# Tuning an antibody Fv against a flagellar rod protein

The target is a flagellar basal body rod protein N-terminal domain-containing protein from Alphaproteobacteria.

Target sequence: MFNDIKILQNMSALASHAEKRHALIAENIANADTPGFKAKDLQPFSEIYKKAAQNGQKIGALEAKVQLMEAGDIASPNGNTVSLEQQTMLAAQTKGEHEMALAVYRKTLEMMKMAIGKNI

Starting Fv, with its heavy chain (HC) and light chain (LC) each numbered sequentially: VH: QVQLVQSGAEVKKPGSSVKVSCKASGGTFDYQIIHWVRQAPGQGLEYLGYIILELDYANYNEKFKGRVTITADKSTSTAYMELSSLRSEDTAVYYCARQDYHYFDDSTDYWGQGTMVTVSS VL: DVVMTQSPLSLPVTLGQPASISCRSSQSVVDSDGDTELYWFQQRPGQSPRRLIYKVSNRASGVPDRFSGSGSGTDFTLKISRVEAEDVGVYYCMQGLNLLWTFGQGTKLEIK

Predicted complex (target, then binder):
């Protein structure tokens, strides 16, 4: 029961993180031809989760920071660091994270409903 | 394609422990749920528990609570199931199974080849 | 806990004839989105289980169309329209309403 509540909180946080990350990826893609534009990403969820666990904090007490992405070897001469191939891959990954978070959240709620029903 | 390769067969004495490994290859290990199921000779499937790999969080069938521990090592793409205080009725083939989540796709599952654990004097 | 009860437990069938396996859950397996989390697995002799049917009636990839699933509420059926030799094995229903799966006892399908 207590661990189930923690999992609900963690999955809600992961889903919210994935939504925010997806918005940054969409912004990067929209600016793939913008001179001087620097691709952005969100601080990895695993870093926030690990820090919350180490500090005994709830995941909701920590906010992911927006960070500049490393440009890699193919930065445009106009200063743009967006790679459409990379951004497309990251979009797909972020969608997978979001779908997993929602599925685990729902199934955890069903487990809790079953546990409560047994006690009645 | 994703493959789950399990560790080899084991023979154990009553009262000891066994740790079965399940290594994923050919795909991502993150954002997955690994389930553990066993099958005693001539019997049906029996559920043991799962791990949510992103969280390193495991939960168990109440029947095995206190005896089963499920863990994972992301660096090696390997999940583990450890069963302690072994009894003769724990003799079974132990399977790992993976549940994937895909956009607009049916949920695809993959099963390891199974690990025979024999508990005998 | 949700108990899954299969019938029959042993099913001898003549090649080319239909087969039908029933599964009953002790409580509803419909989730809050209205999806019915009922699954069917096949285990051929000496092999690991594989999924045949997900969410009552949807065939998994690579499953022949002679397999079909149906049902609602707590009563579900797996049908094989014409049994072939390769269909020999044990069939399990499973609830996936939550992450702690529950299997039926299994139905052993044999060719008589």
């Amino acid at each position: 029961m207590f661990n189930d509540i923690k999992i609900l909180q963690n999955m809600s946080a992961l889903a919210s993180h994935a939504e925010k990350r997806h918005a940054l990826i969409a912004e990067n893609i929209a600016n793939a031809d913008t001179p001087g534009f620097k691709a952005k990403d969100l601080q990895p969820f695993s870093e926030i989760y690990k820090k919350a666990a180490q500090n005994g904090q709830k995941i909701g007490a920590l906010e992911a920071k927006v960070q500049l992405m490393e440009a890699g070897d193919i930065a445009s001469p106009n200063g743009n660091t967006v790679s459409l191939e990379q951004q497309t891959m990251l979009a797909a990954q972020t969608k997978g994270e979001h779908e997993m978070a929602l599925a685990v959240y729902r199934k955890t709620l069903e487990m809790m409903k079953m546990a409560i029903g047994k006690n009645i | 394609q994703v493959q789950l390769v399990q560790s080899g067969a084991e023979v154990k004495k009553p009262g000891s422990s066994v740790k079965v490994s399940c290594k994923a290859s050919g795909g991502t290990f993150d954002y997955q749920i690994i389930h553990w199921v066993r099958q005693a000779p001539g019997q049906g499937l029996e559920y043991l528990g799962y791990i949510i790999l992103e969280l390193d969080y495991a939960n168990y069938n109440e029947k095995f609570k206190g005896r089963v521990t499920i863990t994972a090592d992301k660096s090696t793409s390997t999940a583990y199931m450890e069963l302690s205080s072994l009894r003769s009725e724990d003799t079974a083939v132990y399977y790992c199974a993976r549940q994937d989540y895909h956009y607009f796709d049916d949920s695809t599952d993959y099963w390891g080849q199974g690990t025979m654990v024999t508990v005998s004097s | 806990d949700v108990v899954m009860t299969q019938s029959p437990l042993s099913l001898p069938v003549t090649l080319g004839q239909p087969a039908s396996i029933s599964c009953r859950s002790s409580q509803s397996v419909v989730d809050s989105d209205g999806d019915t989390e009922l699954y069917w697995f096949q285990q051929r002799p000496g092999q690991s289980p594989r999924r045949l049917i997900y969410k009552v009636s949807n065939r998994a990839s690579g499953v022949p169309d002679r397999f079909s699933g149906s049902g609602s509420g707590t009563d579900f059926t797996l049908k094989i329209s014409r049994v072939e030799a390769e269909d020999v094995g044990v069939y399990y229903c499973m609830q996936g309403l939550n992450l702690l799966w529950t299997f039926g006892q299994g139905t052993k399908l044999e060719i008589k």

All structures here are predicted, and every binding outcome is computed from them rather than measured.

## CDR-H1 and CDR-L3

Does HC Y31→V / LC L97→V compromise binding? Yes, predicted binding falls sharply. In the starting design, HC Y31 hydrogen-bonds to target E97 and rests against E97 and M100, while LC L97 meets target E110. The mutant has no reliable docked position. Valine is shorter than either residue and lacks a hydroxyl, so it may fall short of these partners, though neither mutation can be blamed alone.

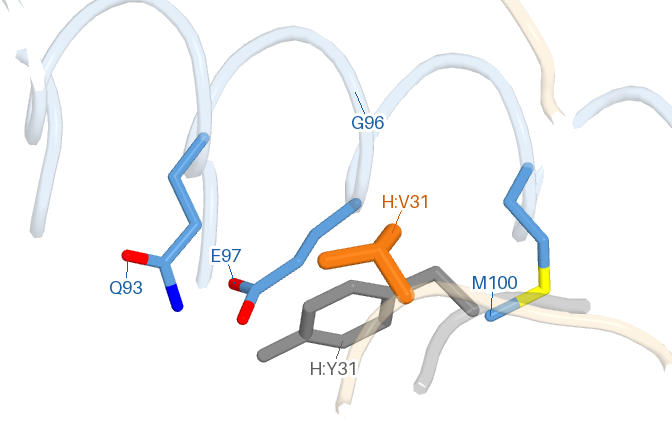
HC Y31→V, with the old side chain gray, the new one orange, and target Q93, G96, E97 and M100 blue. Throughout, dashed lines are the polar contacts of just the one model drawn; the discussion ignores those that don't recur across predictions.

Would you expect HC I33→F to improve, impair or maintain binding? The prediction is that it impairs it. The isoleucine sits against target V104, and with phenylalanine the binder's placement becomes uncertain. Both are hydrophobic, so the ring's bulk or shape is the likelier problem.

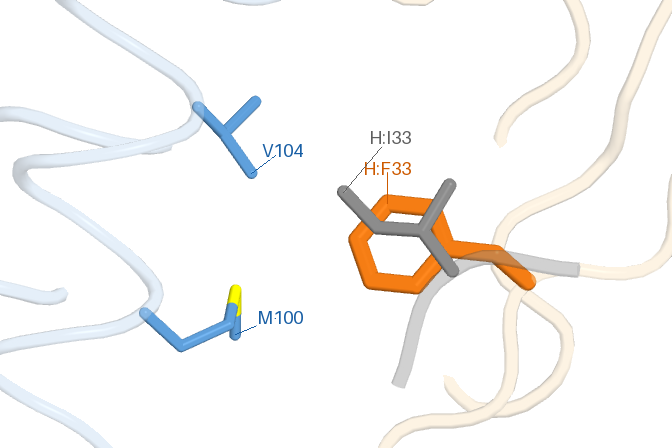
HC I33→F beside target M100 and V104.

Is binding stronger or weaker with LC N98→W? Stronger, as modelled. Asparagine contacts only target M111, whereas tryptophan spans E110, M111 and M114. Flexible, nonpolar methionines mould well around a broad ring, which plausibly explains the gain.

Elsewhere, HC I33 picks up target M100 as HC Y31 loses it, LC Q27 reaches target M114, and LC L99 reaches target V104. This mutant replaces the starting design as the parent, the design on which mutations are made and judged.

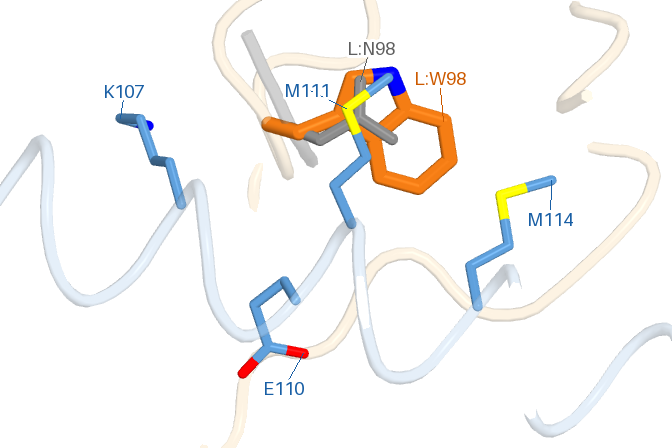
LC N98→W with target K107, E110, M111 and M114.

## CDR-H3 and the light-chain loops

Would HC Y101→N / HC D105→G be worth keeping? No, predicted binding declines steeply. In the parent, HC Y101 lies across target E99, M100 and A103, while HC D105 has no consistent partner on the target. No dependable complex emerges for the mutant. Asparagine probably cannot cover the surface the ring does, and glycine may also loosen the loop.

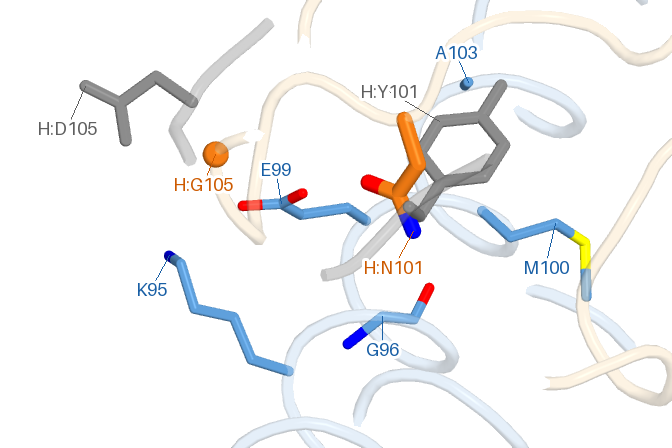
HC Y101→N / HC D105→G overlaid on the parent's pose, near target K95, E99, M100 and A103.

Does LC W98→D raise, lower or preserve binding? It lowers predicted binding greatly. The ring covering target E110, M111 and M114 is gone, and the binder cannot be placed with confidence. Aspartate offers the methionines little nonpolar surface, and its charge may repel target E110.

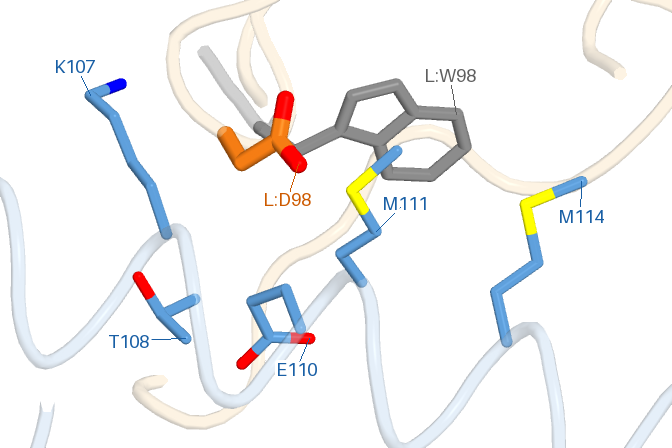
LC W98→D superimposed on the parent's pose, with target K107, E110, M111 and M114.

Does HC Y103→F / LC D31→I make the binder less effective? Yes, it is predicted to be less effective. HC F103 settles against target K95, which the tyrosine only grazes. However, LC D31 contacts both target R106 and E110, and isoleucine keeps only E110. HC Y31 regains target M100, but HC I33 loses target V104 and LC L97 loses target E110. Removing an acid beside an arginine is a plausible cost, although the pairing leaves the cause open.

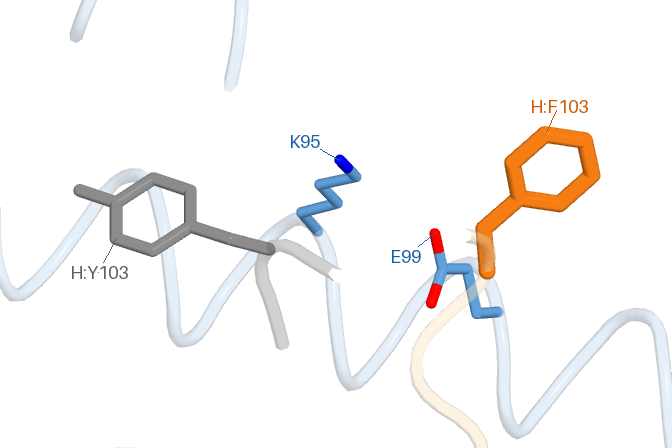
HC Y103→F near target K95 and E99, with the parent laid onto the mutant's pose.

Is binding compromised by HC F104→N / LC L97→Q? Yes, the modelled binding is weaker. HC F104 brushes target E99, and asparagine holds no lasting contact. LC L97 leans on target E110, whereas glutamine just skims target K107. Both mutations trade a hydrophobic side chain for an amide, and either could be responsible.

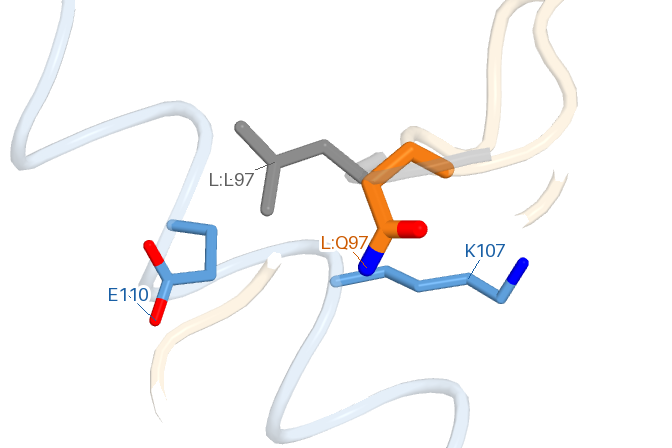
LC L97→Q beside target K107 and E110.

## CDR-H2 and the target's N-terminal end

Is HC Y57→S likely to improve, impair or maintain binding? It is predicted to maintain it. Tyrosine touches target I7 and serine finds no regular partner, while HC Y31 recovers target M100. The ring's contact appears either dispensable or offset by that recovery. The parent keeps its tyrosine.

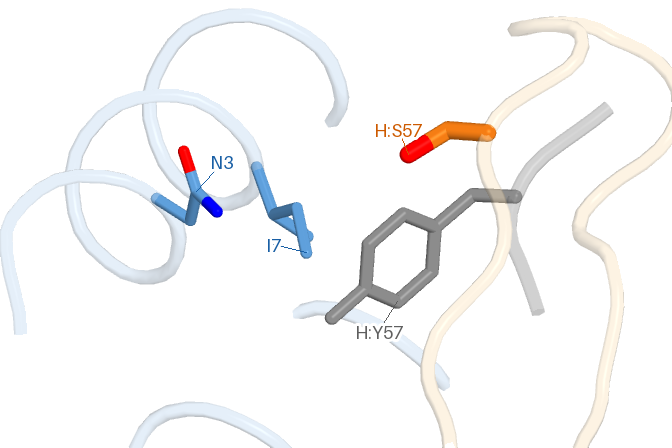
HC Y57→S with target N3 and I7.

## The light chain along the target's C-terminal helix

Which word fits the binding of LC W98→Q, stronger or weaker? Weaker, by a wide predicted margin. Without tryptophan against target E110, M111 and M114, no convincing arrangement is found. Glutamine is neutral, so charge alone is unlikely to explain the earlier aspartate result. Losing the large aromatic surface fits both.

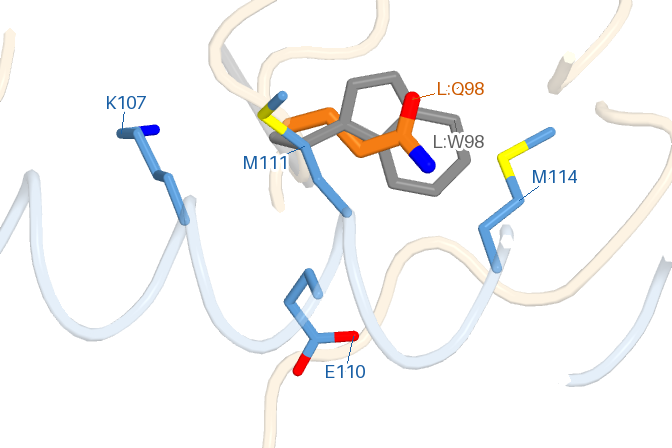
LC W98→Q among target K107, E110, M111 and M114.

If LC G96→W / LC L100→I were adopted, would it earn its place? No, computed binding drops heavily. The backbone of LC G96 hydrogen-bonds to target K107, and LC L100 lightly touches target M111. The mutant's docking is unresolved. Putting the largest side chain where there was none may crowd the lysine, though the isoleucine could contribute too.

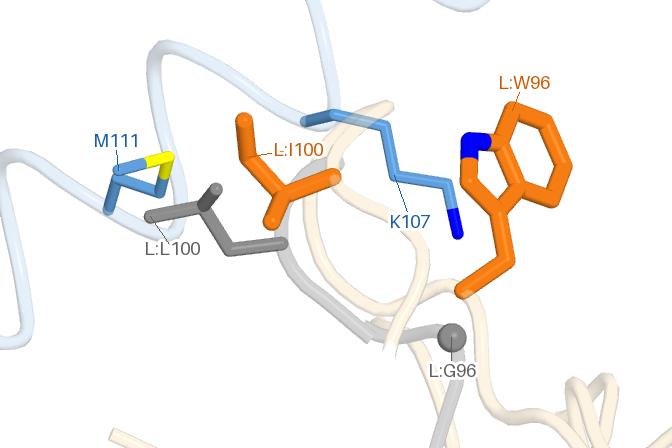
LC G96→W / LC L100→I beside target K107 and M111.

Will LC D33→E raise, lower or preserve binding? It preserves it in the prediction. Both acids make only glancing contact with target R106, so the extra length seems to offer little. HC Y31 gains target M100 and HC F104 gains target K95 without a clear benefit, and the parent stays.

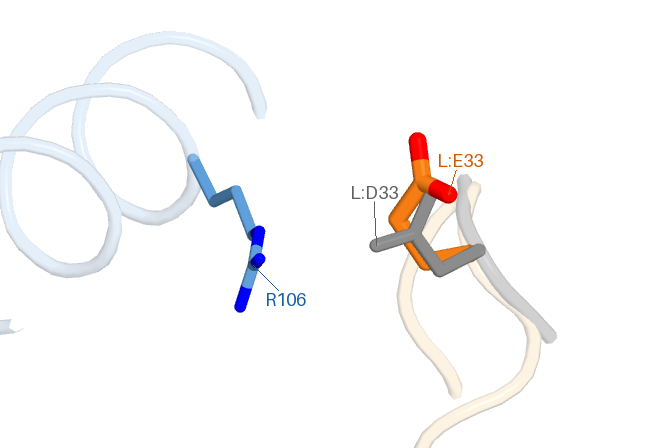
LC D33→E next to target R106.

Does LC Q27→V / LC W98→D leave the binder less effective? Yes, far less, as computed. Both parent residues contact target M114, and the tryptophan also covers E110 and M111. The mutant yields no trustworthy pose. LC W98→D is very damaging by itself, so this says little about the valine.

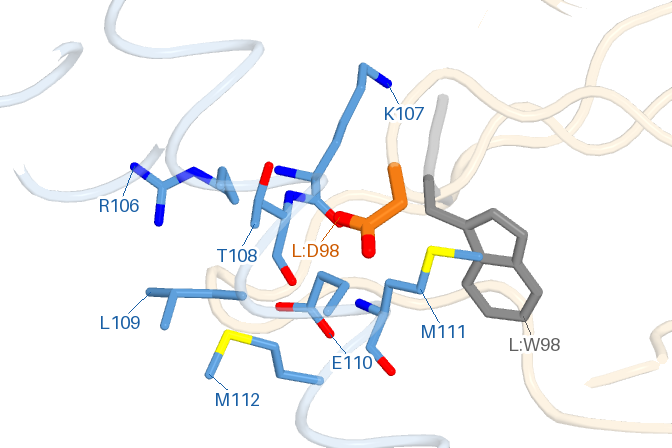
LC W98→D in the double mutant, laid onto the parent's pose beside target residues R106 through M112.

## CDR-H2 and CDR-H3

Does binding suffer with HC Y103→M / HC D105→W? No, predicted binding is intact and about equal to the parent's. Methionine lies against target K95 and E99, where tyrosine scarcely reaches K95. Neither aspartate nor tryptophan at HC 105 engages the target steadily, which suggests that a large ring needs a surface within reach to be useful. These mutations are not carried forward.

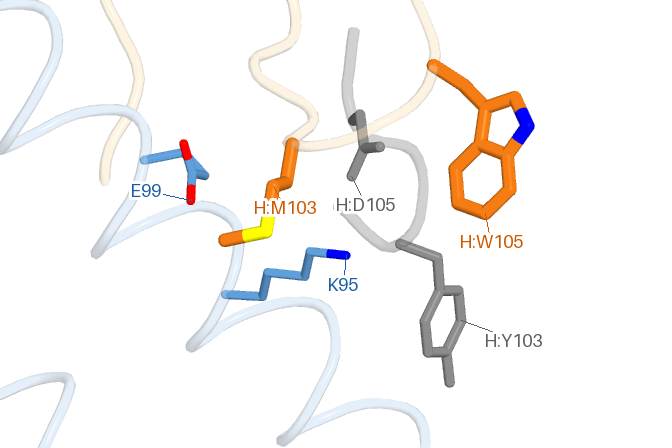
HC Y103→M / HC D105→W near target K95 and E99, with the parent overlaid on the mutant's pose.

What is your estimate for HC E54→I / HC Y101→F: improved, impaired or maintained binding? Greatly improved, according to the prediction. HC E54 hovers at the edge of target L14, F45 and M100, while isoleucine nestles against F45 and S46. A nonpolar side chain probably suits this largely hydrophobic neighbourhood better than a charge that is costly to remove from water.

HC F101 keeps the tyrosine's contacts with target E99, M100 and A103, so the hydroxyl appears unnecessary, and HC I33 lets go of target M100. Neither mutation is tested alone, so the credit belongs to the pair. Both join LC W98 in the new parent.

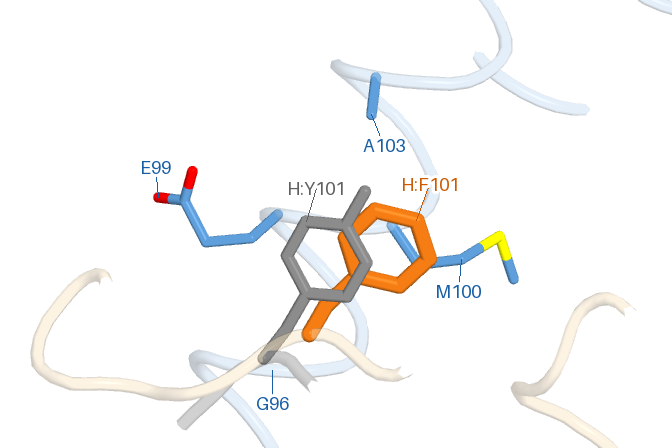
HC Y101→F with target G96, E99, M100 and A103.

## CDR-L1, CDR-H1 and CDR-H2

Does LC D31→K raise, lower or preserve binding? It lowers the modelled binding. Aspartate contacts target R106 and E110, but lysine retains only E110, as isoleucine did. A positive charge might seem a good match for that glutamate, yet the neighbouring arginine apparently favors an acid here.

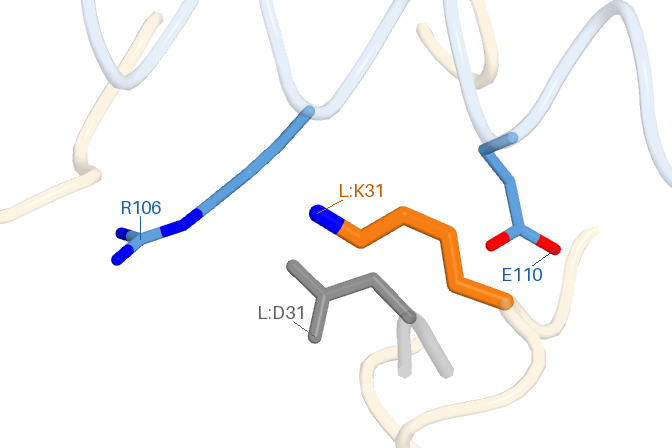
LC D31→K beside target R106 and E110.

Would HC I33→Y / HC L55→N be worth adopting? No, predicted binding is much poorer. HC I33 only just reaches target V104 in this parent, but HC L55 tucks among target I7, N10, M11 and Y49, with a backbone hydrogen bond to Y49. The mutant has no well-defined binding position. Asparagine probably fits that mostly nonpolar patch badly, and tyrosine may repeat the trouble seen with phenylalanine at HC 33.

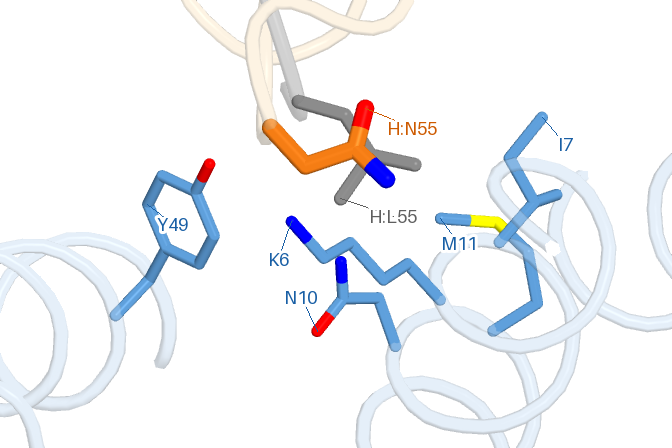
HC L55→N with target K6, I7, N10, M11 and Y49.

## The whole interface

The best design overall carries HC E54→I / HC Y101→F / LC N98→W. It is predicted to bind far better than the start, with moderate confidence in its modelled interface.

Final sequence: VH: QVQLVQSGAEVKKPGSSVKVSCKASGGTFDYQIIHWVRQAPGQGLEYLGYIILILDYANYNEKFKGRVTITADKSTSTAYMELSSLRSEDTAVYYCARQDFHYFDDSTDYWGQGTMVTVSS VL: DVVMTQSPLSLPVTLGQPASISCRSSQSVVDSDGDTELYWFQQRPGQSPRRLIYKVSNRASGVPDRFSGSGSGTDFTLKISRVEAEDVGVYYCMQGLWLLWTFGQGTKLEIK

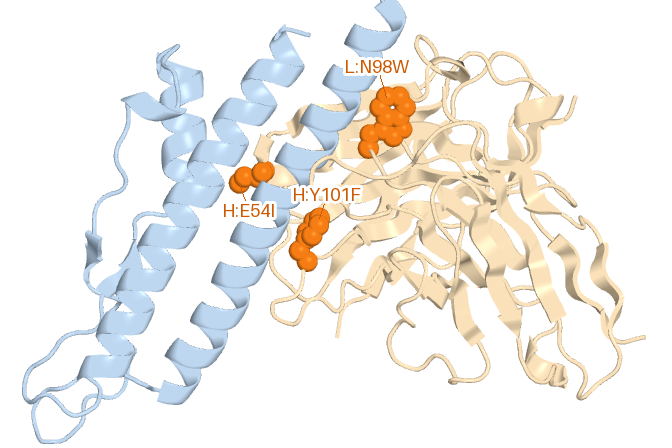
The final complex, with the target pale blue, the binder pale orange and the side chains that differ from the start as orange spheres.

The predictions favor hydrophobic side chains on the target's nonpolar patches. The clearest case is tryptophan at LC 98, over target M111 and M114. Isoleucine at HC 54, against target F45, and phenylalanine at HC 101, over target M100 and A103, are favored as a pair. HC Y31, HC L55 and LC L97 also look worth preserving, though each is changed only in double mutants.

Around the target's basic residues, the models favor keeping acids: LC D31 beside target R106, and LC D33 and LC E37 in salt bridges with target R106 and K107 respectively. Glutamate also serves at LC 33, while LC E37 is untested. HC 57, 103 and 105 appear more forgiving.

The changes to avoid, on these predictions, are smaller polar residues at LC 98, aromatic rings at HC 33 and loss of the acid at LC 31. With less certainty, the same goes for bulk at LC G96 and asparagine at HC 55 or HC 101.